# Nanobody replacements against Chromatiaceae TonB

The target is protein TonB from Chromatiaceae, possibly a single domain of it: MHAGTTPSKRTESRTEQTGVDRPARPIAGNPPPRYPRRARRQGVEGRVLIRVVVGADGRVGATTLIESSGHRLLDDAALRAVARWRFAPAWQAGRAVAAQLTVPVIFRLESG

The starting nanobody, numbered sequentially rather than by an antibody scheme: EVQLVESGGGLVQAGGSLRLSCAASGFTLSLADVYWYRQAPGKEREWVAAITVTGSTFYADSVKGRFTISRDNSKNTVYLQMNSLKPEDTAVYYCNVLVVRPSSPPKDYWGQGTQVTVSS

Backbone model:
């Protein structure tokens, strides 16, 4: 049989959760981000969205700021905390695999 | 408080369809990735699908092509459309969110679950 000349579609989702049996999840013991004192005093709130690459060993590889809160203090606090987190890794076909997830960190001054 | 309520389960013949809903109160679902899990009798809870904050969707291999997760932010609700149902899909289905806030450990919230039974 002659090999086809049609290029194979690249599997762009190998590092994503497509097709996994179990997604990556942060462990319960991870320290939370700190609300920066200056931001709290000034009433600054926001949401930081961080894309996290989690290795098969459950460690954080790359972190990428997908959406800034609009406030550097909040963004930095979220990135610093999440960069040190540990995860239960994703699983596919009976093996731990690398995967990505989005971690939303919500800075809100709660009144209740 | 954060509460998640699943609905839409029931008894359906193999090959049939159901749409599950996960409605939230005390939390805006667009702020978190939302997951569906299921648990059959005598088995561990297993992941089924996820929709991310940015709207990307992910599925377990066992349901890919048959199930579709979606979000309606105006109703603060996530859906799981289940087509081509098989007896092996019989389980209690749960929705789940992980909430990350400063000065508190990340916390998983789960709904009470909704039963799906697929007869042959």
């Amino acid at each position: 049989m002659h090999a086809g000349t049609t290029p194979s579609k690249r599997t762009e989702s190998r590092t994503e959760q497509t097709g996994v049996d179990r997604p990556a999840r942060p462990i319960a013991g991870n320290p939370p981000p700190r609300y920066p004192r200056r931001a709290r005093r000034q009433g600054v709130e926001g949401r930081v969205l961080i894309r996290v690459v989690v290795g098969a060993d459950g460690r954080v590889g790359a972190t990428t700021l997908i959406e800034s809160s609009g406030h550097r203090l909040l963004d930095d606090a979220a990135l610093r905390a999440v960069a040190r987190w540990r995860f239960a890794p994703a699983w596919q076909a009976g093996r731990a695999v690398a995967a990505q997830l989005t971690v939303p960190v919500i800075f809100r001054l709660e009144s209740g | 408080e954060v509460q998640l309520v699943e609905s839409g389960g029931g008894l359906v013949q193999a090959g049939g369809s159901l749409r599950l809903s996960c409605a939230a109160s005390g939390f805006t679902l667009s702020l978190a990735d939302v997951y569906w899990y299921r648990q059959a009798p005598g088995k561990e809870r297993e992941w089924v699908a996820a929709i991310t904050v940015t709207g990307s969707t992910f599925y377990a291999d066992s349901v890919k092509g048959r199930f579709t997760i979606s979000r309606d932010n105006s109703k603060n609700t996530v859906y799981l459309q289940m087509n081509s149902l098989k007896p092996e899909d019989t389980a209690v289905y749960y929705c789940n969110v992980l909430v990350v806030r400063p000065s508190s450990p990340p916390k998983d919230y789960w709904g009470q679950g909704t039963q799906v039974t697929v007869s042959s």

All structures and outcomes here are computed predictions, not measurements, and real binding may differ.

## CDR2 and the middle of CDR3

Step 1 replaces binder Phe58 with Tyr in CDR2, where the phenyl ring rests against target Thr18. The prediction suggests unchanged binding, and the starting design remains the baseline. Tyr58 only grazes target Val20, while small gains and losses elsewhere appear to cancel. The added hydroxyl finds no evident partner.

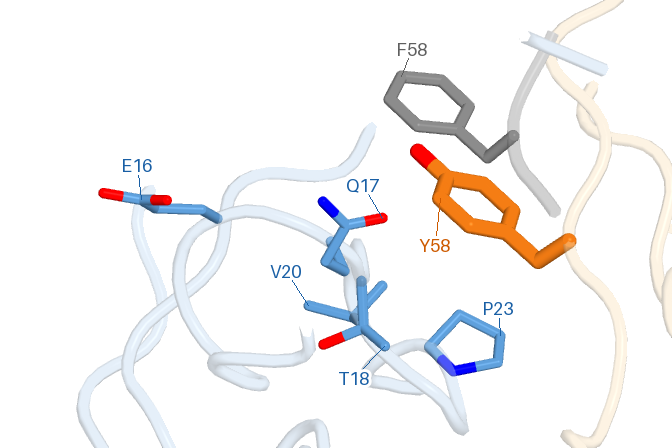
Phe58 to Tyr near target Thr18 and Val20, with the old side chain in gray, the new one in orange and target residues in blue. Only one of the repeated predictions is pictured each time, with dashes for its possible hydrogen bonds; the text goes by what most predictions agree on, which may be fewer bonds.

Step 2 makes two CDR3 replacements, Val100 to Phe and Pro105 to Phe. Val100 nestles among target Pro33, Trp85, Val103 and Val105, and its backbone hydrogen-bonds to that of target Ile106. Pro105 just brushes target Ala28. Compared with the baseline, the pair produces looser predicted binding and is dropped. The binder repositions: Phe100 meets target Pro26 and Trp85 but loses the backbone bond, and Phe105 lies against target Gly29 and Asn30. A ring may fit the valine's site poorly, though either replacement could be responsible.

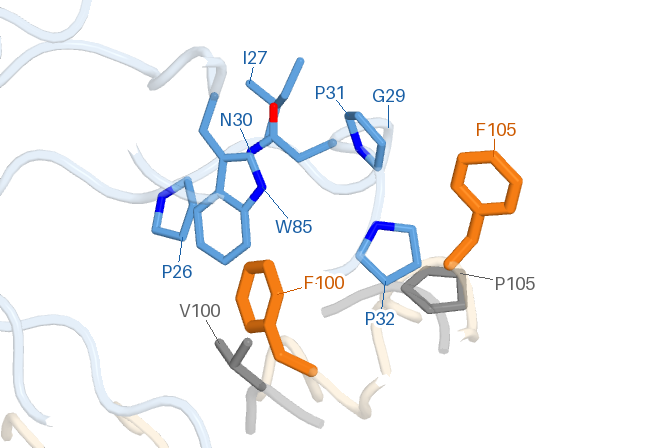
Val100 to Phe and Pro105 to Phe, with target Pro26, Gly29, Asn30 and Trp85.

Step 3 changes binder Leu98, a CDR3 residue that leans on target Pro26, to His. Against the baseline, predicted binding is weaker, so Leu stays. The variant has no reliable placement on the target. A polar imidazole is plausibly a poorer partner than leucine for the nonpolar proline ring.

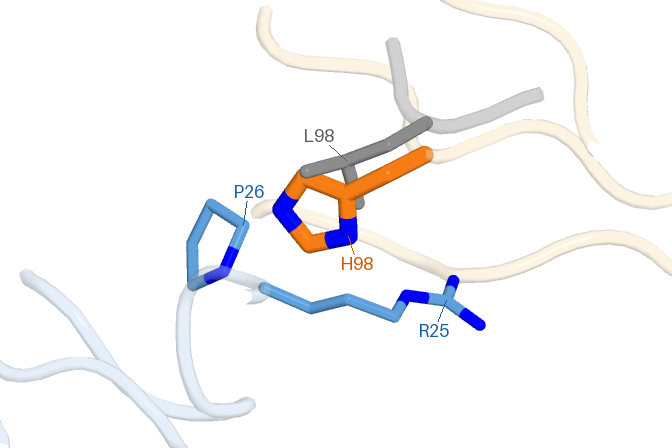
Leu98 to His beside target Arg25 and Pro26.

Step 4 pairs Leu98 to Val with Ser103 to Arg. Besides the leucine's contact with target Pro26, this involves the backbone hydrogen bond from binder Ser103 to target Pro33. When both enter the baseline, predicted binding declines sharply, and neither is kept. The bound arrangement becomes uncertain. Valine may fall short of the proline, or arginine may be unwelcome near the target's own arginines.

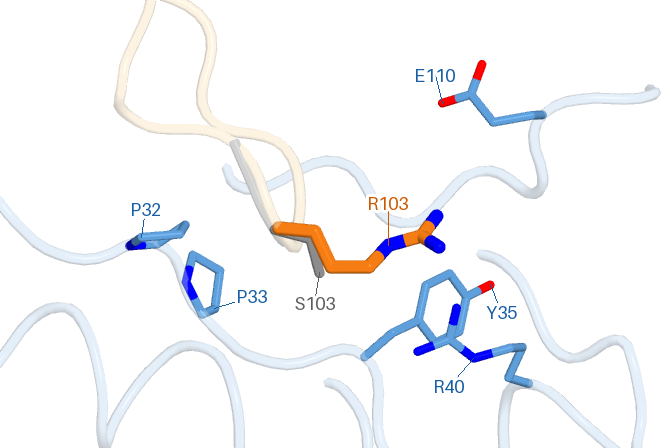
Ser103 to Arg near target Pro33, Tyr35 and Arg40.

Step 5 tries Val100 to Trp alone, in the binder's nonpolar contact with target Pro33, Trp85, Val103 and Val105. The calculation suggests much poorer binding, and Val stays. No dependable complex emerges. The indole is probably too large to occupy this site while preserving the surrounding fit.

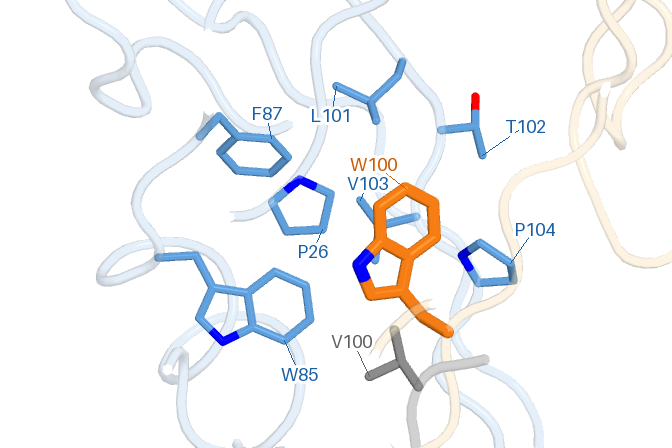
Val100 to Trp among target Pro26, Trp85, Val103 and Pro104.

Step 6 is Ser104 to Thr, at a CDR3 position that only skims target Pro32. It produces equivalent predicted binding, and the baseline is unchanged. Thr104 is just as peripheral, so its extra methyl seems to have little to bury against. An added contact between binder Tyr35 and target Arg25 brings no clear benefit.

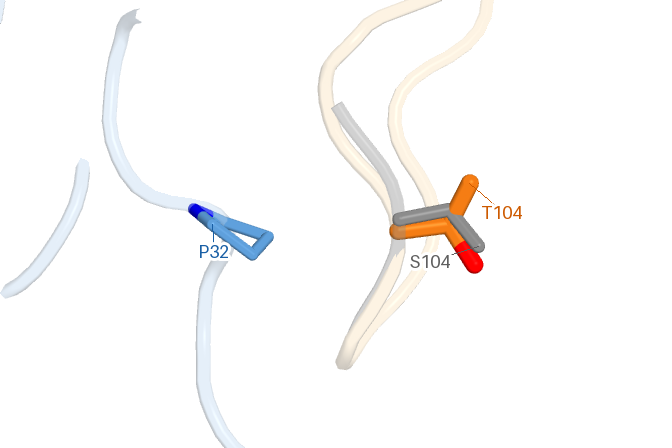
Ser104 to Thr beside target Pro32.

Step 7 combines Asp33 to Thr in CDR1 with Phe58 to Leu in CDR2. The old side chains touch target Thr102 and Thr18, respectively. Predicted binding is on a par with the baseline, which stands. Thr33 keeps only a faint contact with target Thr102, Leu58 grazes target Glu16, and binder Pro106 picks up target Asn30. Together with step 1, this suggests that the ring at 58 contributes little.

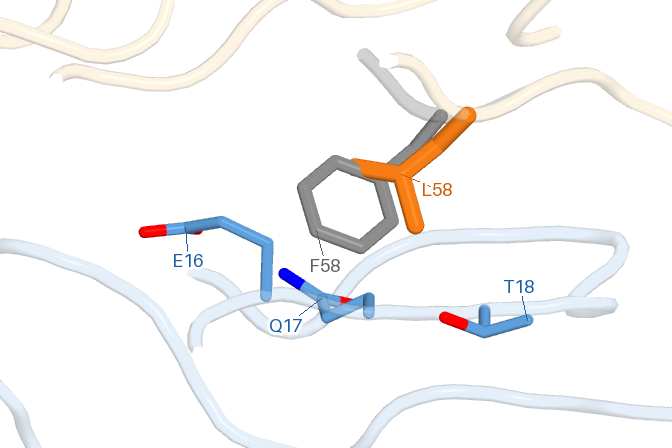
Phe58 to Leu near target Glu16, Gln17 and Thr18.

## CDR3 from base to tip

Step 8 introduces Val100 to Trp with Pro106 to Asp. Both original residues touch target Trp85, with Val100 also contacting target Pro33, Val103 and Val105. Modelled binding declines, and the pair is set aside. In an altered docking position, Trp100 trades target Pro33 for Pro26 and forms backbone hydrogen bonds with target Pro104 and Ile106. Asp106 has no lasting contact. The indole can thus find room, but apparently only with rearrangement, and a carboxylate is a poor substitute for proline against an aromatic ring.

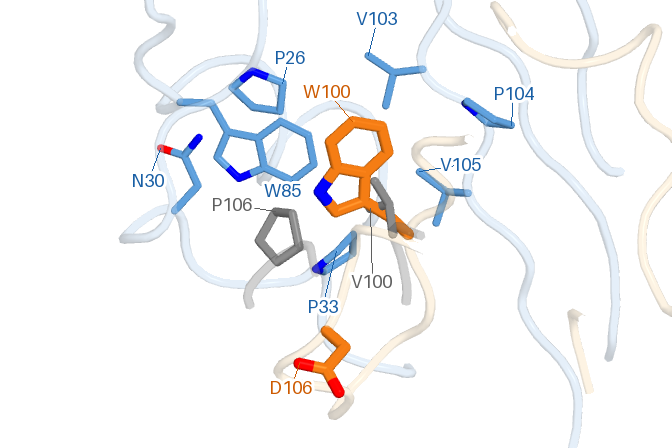
Val100 to Trp and Pro106 to Asp, with target Pro26, Pro33, Trp85 and Val103.

Step 9 makes Ser103 to Leu and Asp108 to Trp. Binder Ser103 bonds through its backbone to target Pro33, and Asp108 forms a salt bridge with target Arg25. The prediction points to poorer binding, so neither carries forward. The complex is too uncertain to assign contacts. A greasy side chain at 103 or excess bulk at 108 could each be the cause.

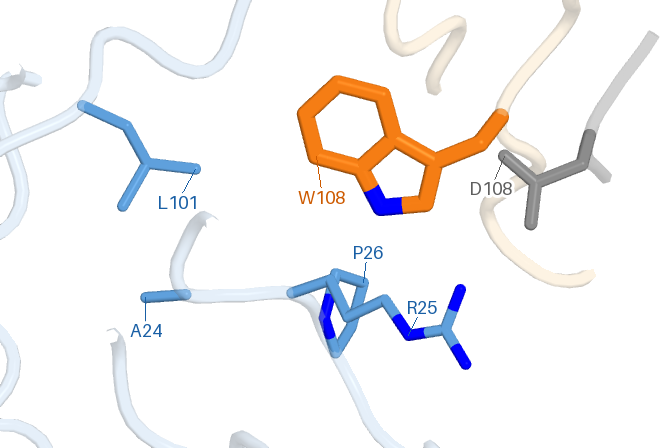
Asp108 to Trp near target Ala24, Arg25 and Pro26.

Step 10 makes Ser103 to Asn and Asp108 to Tyr, again at the backbone bond to target Pro33 and the salt bridge to target Arg25. Compared with the baseline, this produces far tighter predicted binding, and the variant becomes the new baseline. Asn103 preserves the backbone bond, while Tyr108 lies against target Arg25 and Pro26. An aromatic face can stack on both arginine and proline, which may outweigh the lost salt bridge. Neither replacement is tested alone, so the gain belongs to the pair.

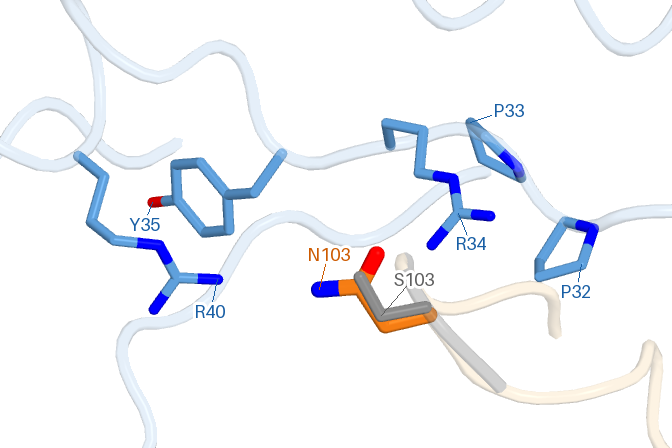
Ser103 to Asn near target Pro32, Pro33, Arg34 and Tyr35.

Step 11 joins Asn96 to Met with Pro102 to Glu. Binder Asn96 hydrogen-bonds to target Arg25, and Pro102 sits against target Tyr35 and Phe107. Against the baseline, the pair is predicted to be much weaker and is discarded. The binder moves, and Met96 meets target Pro23. Glu102 retains the aromatic neighbors and adds hydrogen bonds to target Ile106 and Ser111. However, binder Tyr37 loses its bond to target Arg25, and binder Tyr35 and Trp47 leave target Pro23. The new bonds apparently cannot repay those losses or the loss of proline's rigidity.

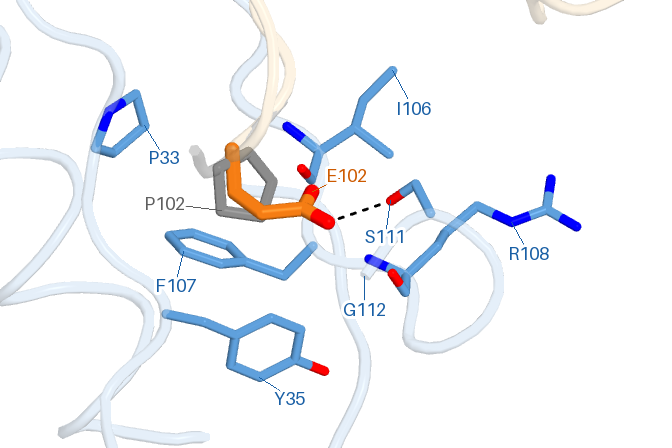
Pro102 to Glu with target Tyr35, Ile106, Phe107 and Ser111.

## CDR1

Step 12 makes Ala32 to Gly and Tyr35 to Phe in the binder. Ala32 lightly touches target Pro104, and Tyr35 rests on target Pro23. With both introduced, predicted binding falls steeply, and the baseline stands. Both contacts persist, so they do not explain the result. Glycine may loosen the loop, or the tyrosine hydroxyl may have a structural role.

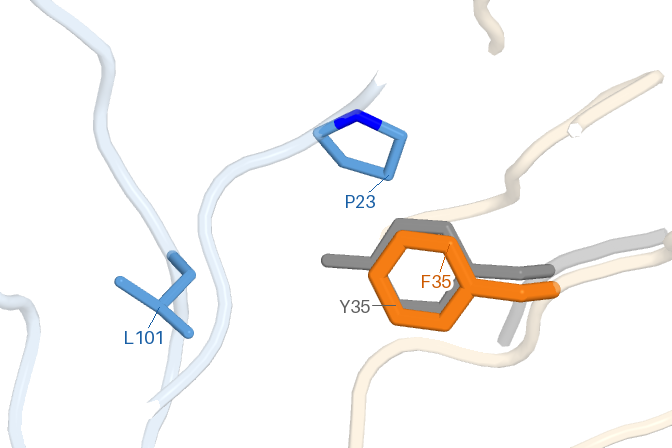
Binder Tyr35 to Phe near target Pro23 and Leu101.

Step 13 is Leu31 to Ile, where the baseline's leucine lies across Arg47 and Leu49 on a target strand. The calculation suggests much better binding, and Ile31 joins the baseline. Its partners are the same, so the contacts alone do not account for the gain. Beta branching may fit this surface more closely or steady CDR1.

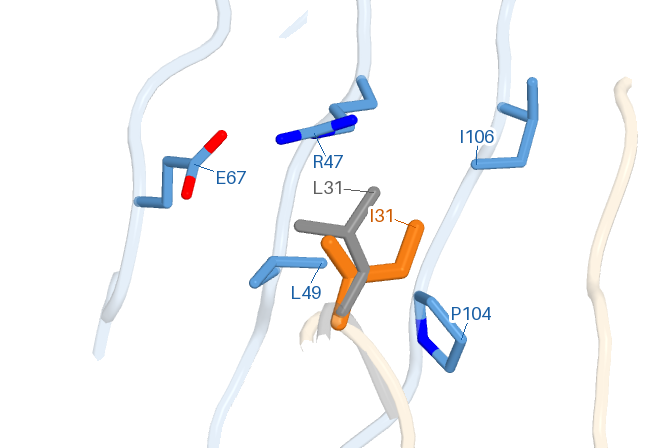
Leu31 to Ile with target Arg47, Leu49, Pro104 and Ile106.

## CDR3 and its CDR2 neighbor

Step 14 combines Val100 to Tyr with Ser104 to Ala. Binder Val100 fills its nonpolar site and now makes backbone bonds to target Pro104 and Ile106, while Ser104 skims target Pro32. The pair produces looser predicted binding than the baseline and is dropped. Tyr100 contacts target Pro26, Val103 and Pro104 without either backbone bond, and Ala104 stays marginal. As the binder moves, Ile31 leaves target Arg47 and Leu49, and Asp33 loses a hydrogen bond to target Thr102. This fits the pattern of aromatic bulk at 100 disturbing the wider interface.

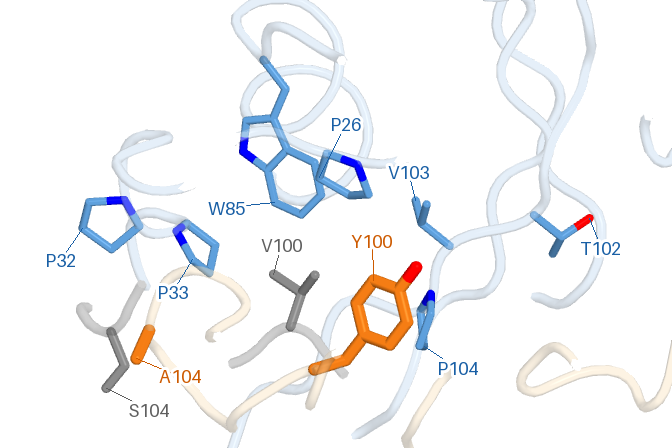
Val100 to Tyr and Ser104 to Ala, with target Pro26, Pro32, Val103 and Pro104.

Step 15 replaces binder Ser104, still at the fringe of target Pro32, with Lys. Predicted binding is equivalent to the baseline's, so Ser remains. Lys104 makes the same glancing contact, and its charge probably stays in solvent.

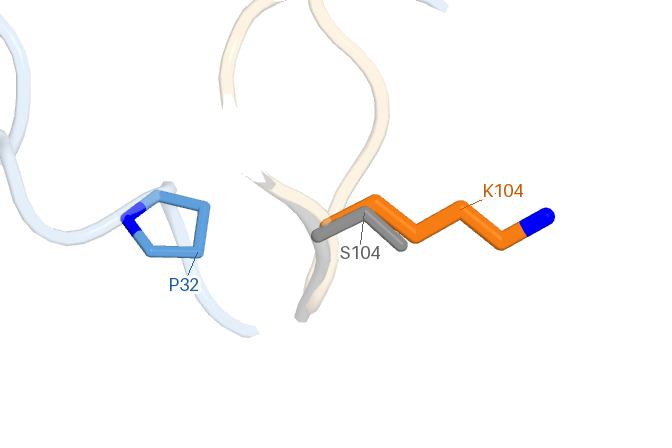
Ser104 to Lys beside target Pro32.

Step 16 makes Thr52 to Ser in CDR2 and Tyr108 to Phe in CDR3. Binder Thr52 has no consistent target partner. Tyr108 covers target Arg25 and Pro26 and hydrogen-bonds to the proline's backbone. When both are introduced, predicted binding improves, and they are kept. Ser52 still has no regular contact, Phe108 retains both neighbors without the hydrogen bond, and binder Trp47 gains target Arg22. The hydroxyl at 108 seems dispensable, although the gain cannot be assigned to either replacement.

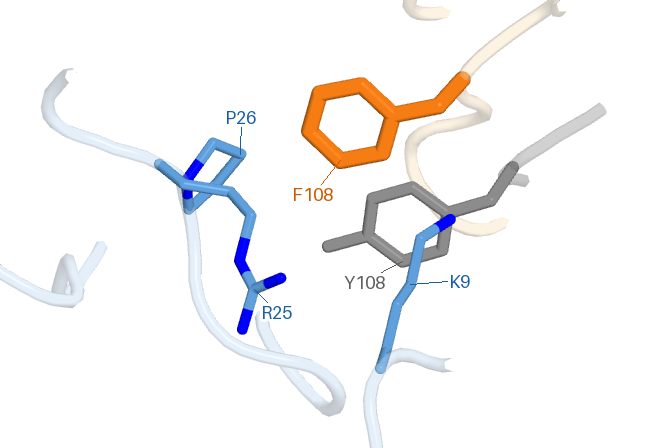
Tyr108 to Phe with target Lys9, Arg25 and Pro26.

The best design overall carries Leu31 to Ile, Thr52 to Ser, Ser103 to Asn and Asp108 to Phe. It has a confidently modelled interface and far better predicted binding than the start.

Its sequence: EVQLVESGGGLVQAGGSLRLSCAASGFTLSIADVYWYRQAPGKEREWVAAISVTGSTFYADSVKGRFTISRDNSKNTVYLQMNSLKPEDTAVYYCNVLVVRPNSPPKFYWGQGTQVTVSS

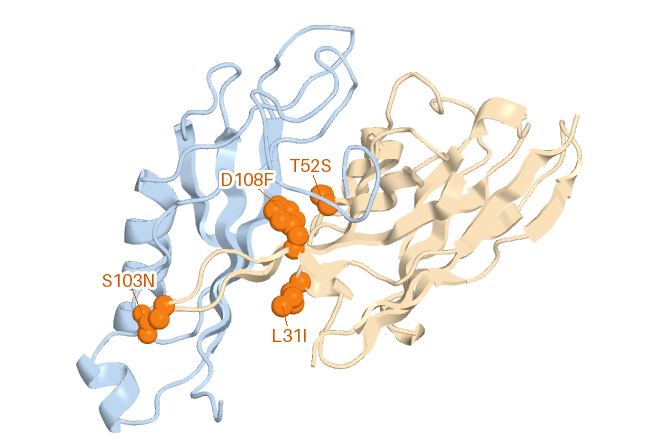
The whole final complex, with the target in pale blue, the binder in pale orange and side chains that differ from the start as orange spheres.

## What the target wants

The predictions favor a CDR3 that combines close nonpolar fit with backbone hydrogen bonds. Binder Val100 is central, sitting among target Pro33, Trp85, Val103 and Val105 while bonding to the strand at target Pro104 and Ile106. Around it, the favored designs keep binder Leu98 on target Pro26, Pro102 against target Tyr35 and Phe107, and Pro106 on target Trp85.

At target Arg25 and Pro26, the predictions favor Phe or Tyr at binder position 108. Both appear alongside Asn103, a small polar residue whose backbone bonds to target Pro33. Outside CDR3, the clearest preference is for binder Ile31 over leucine against target Arg47 and Leu49. Binder Asp33 and Val53 meet target Thr102, while binder Tyr35 and Trp47 cover target Pro23. Binder positions 58 and 104 tolerate the replacements tried without any predicted gain.

The predictions argue against aromatic bulk at binder position 100 and histidine at 98. Less certainly, because they are tested only in pairs, they also disfavor Val98, Arg or Leu at 103, Trp108, acidic replacements for Pro102 or Pro106, Met96, Phe105, and Gly32 with Phe35.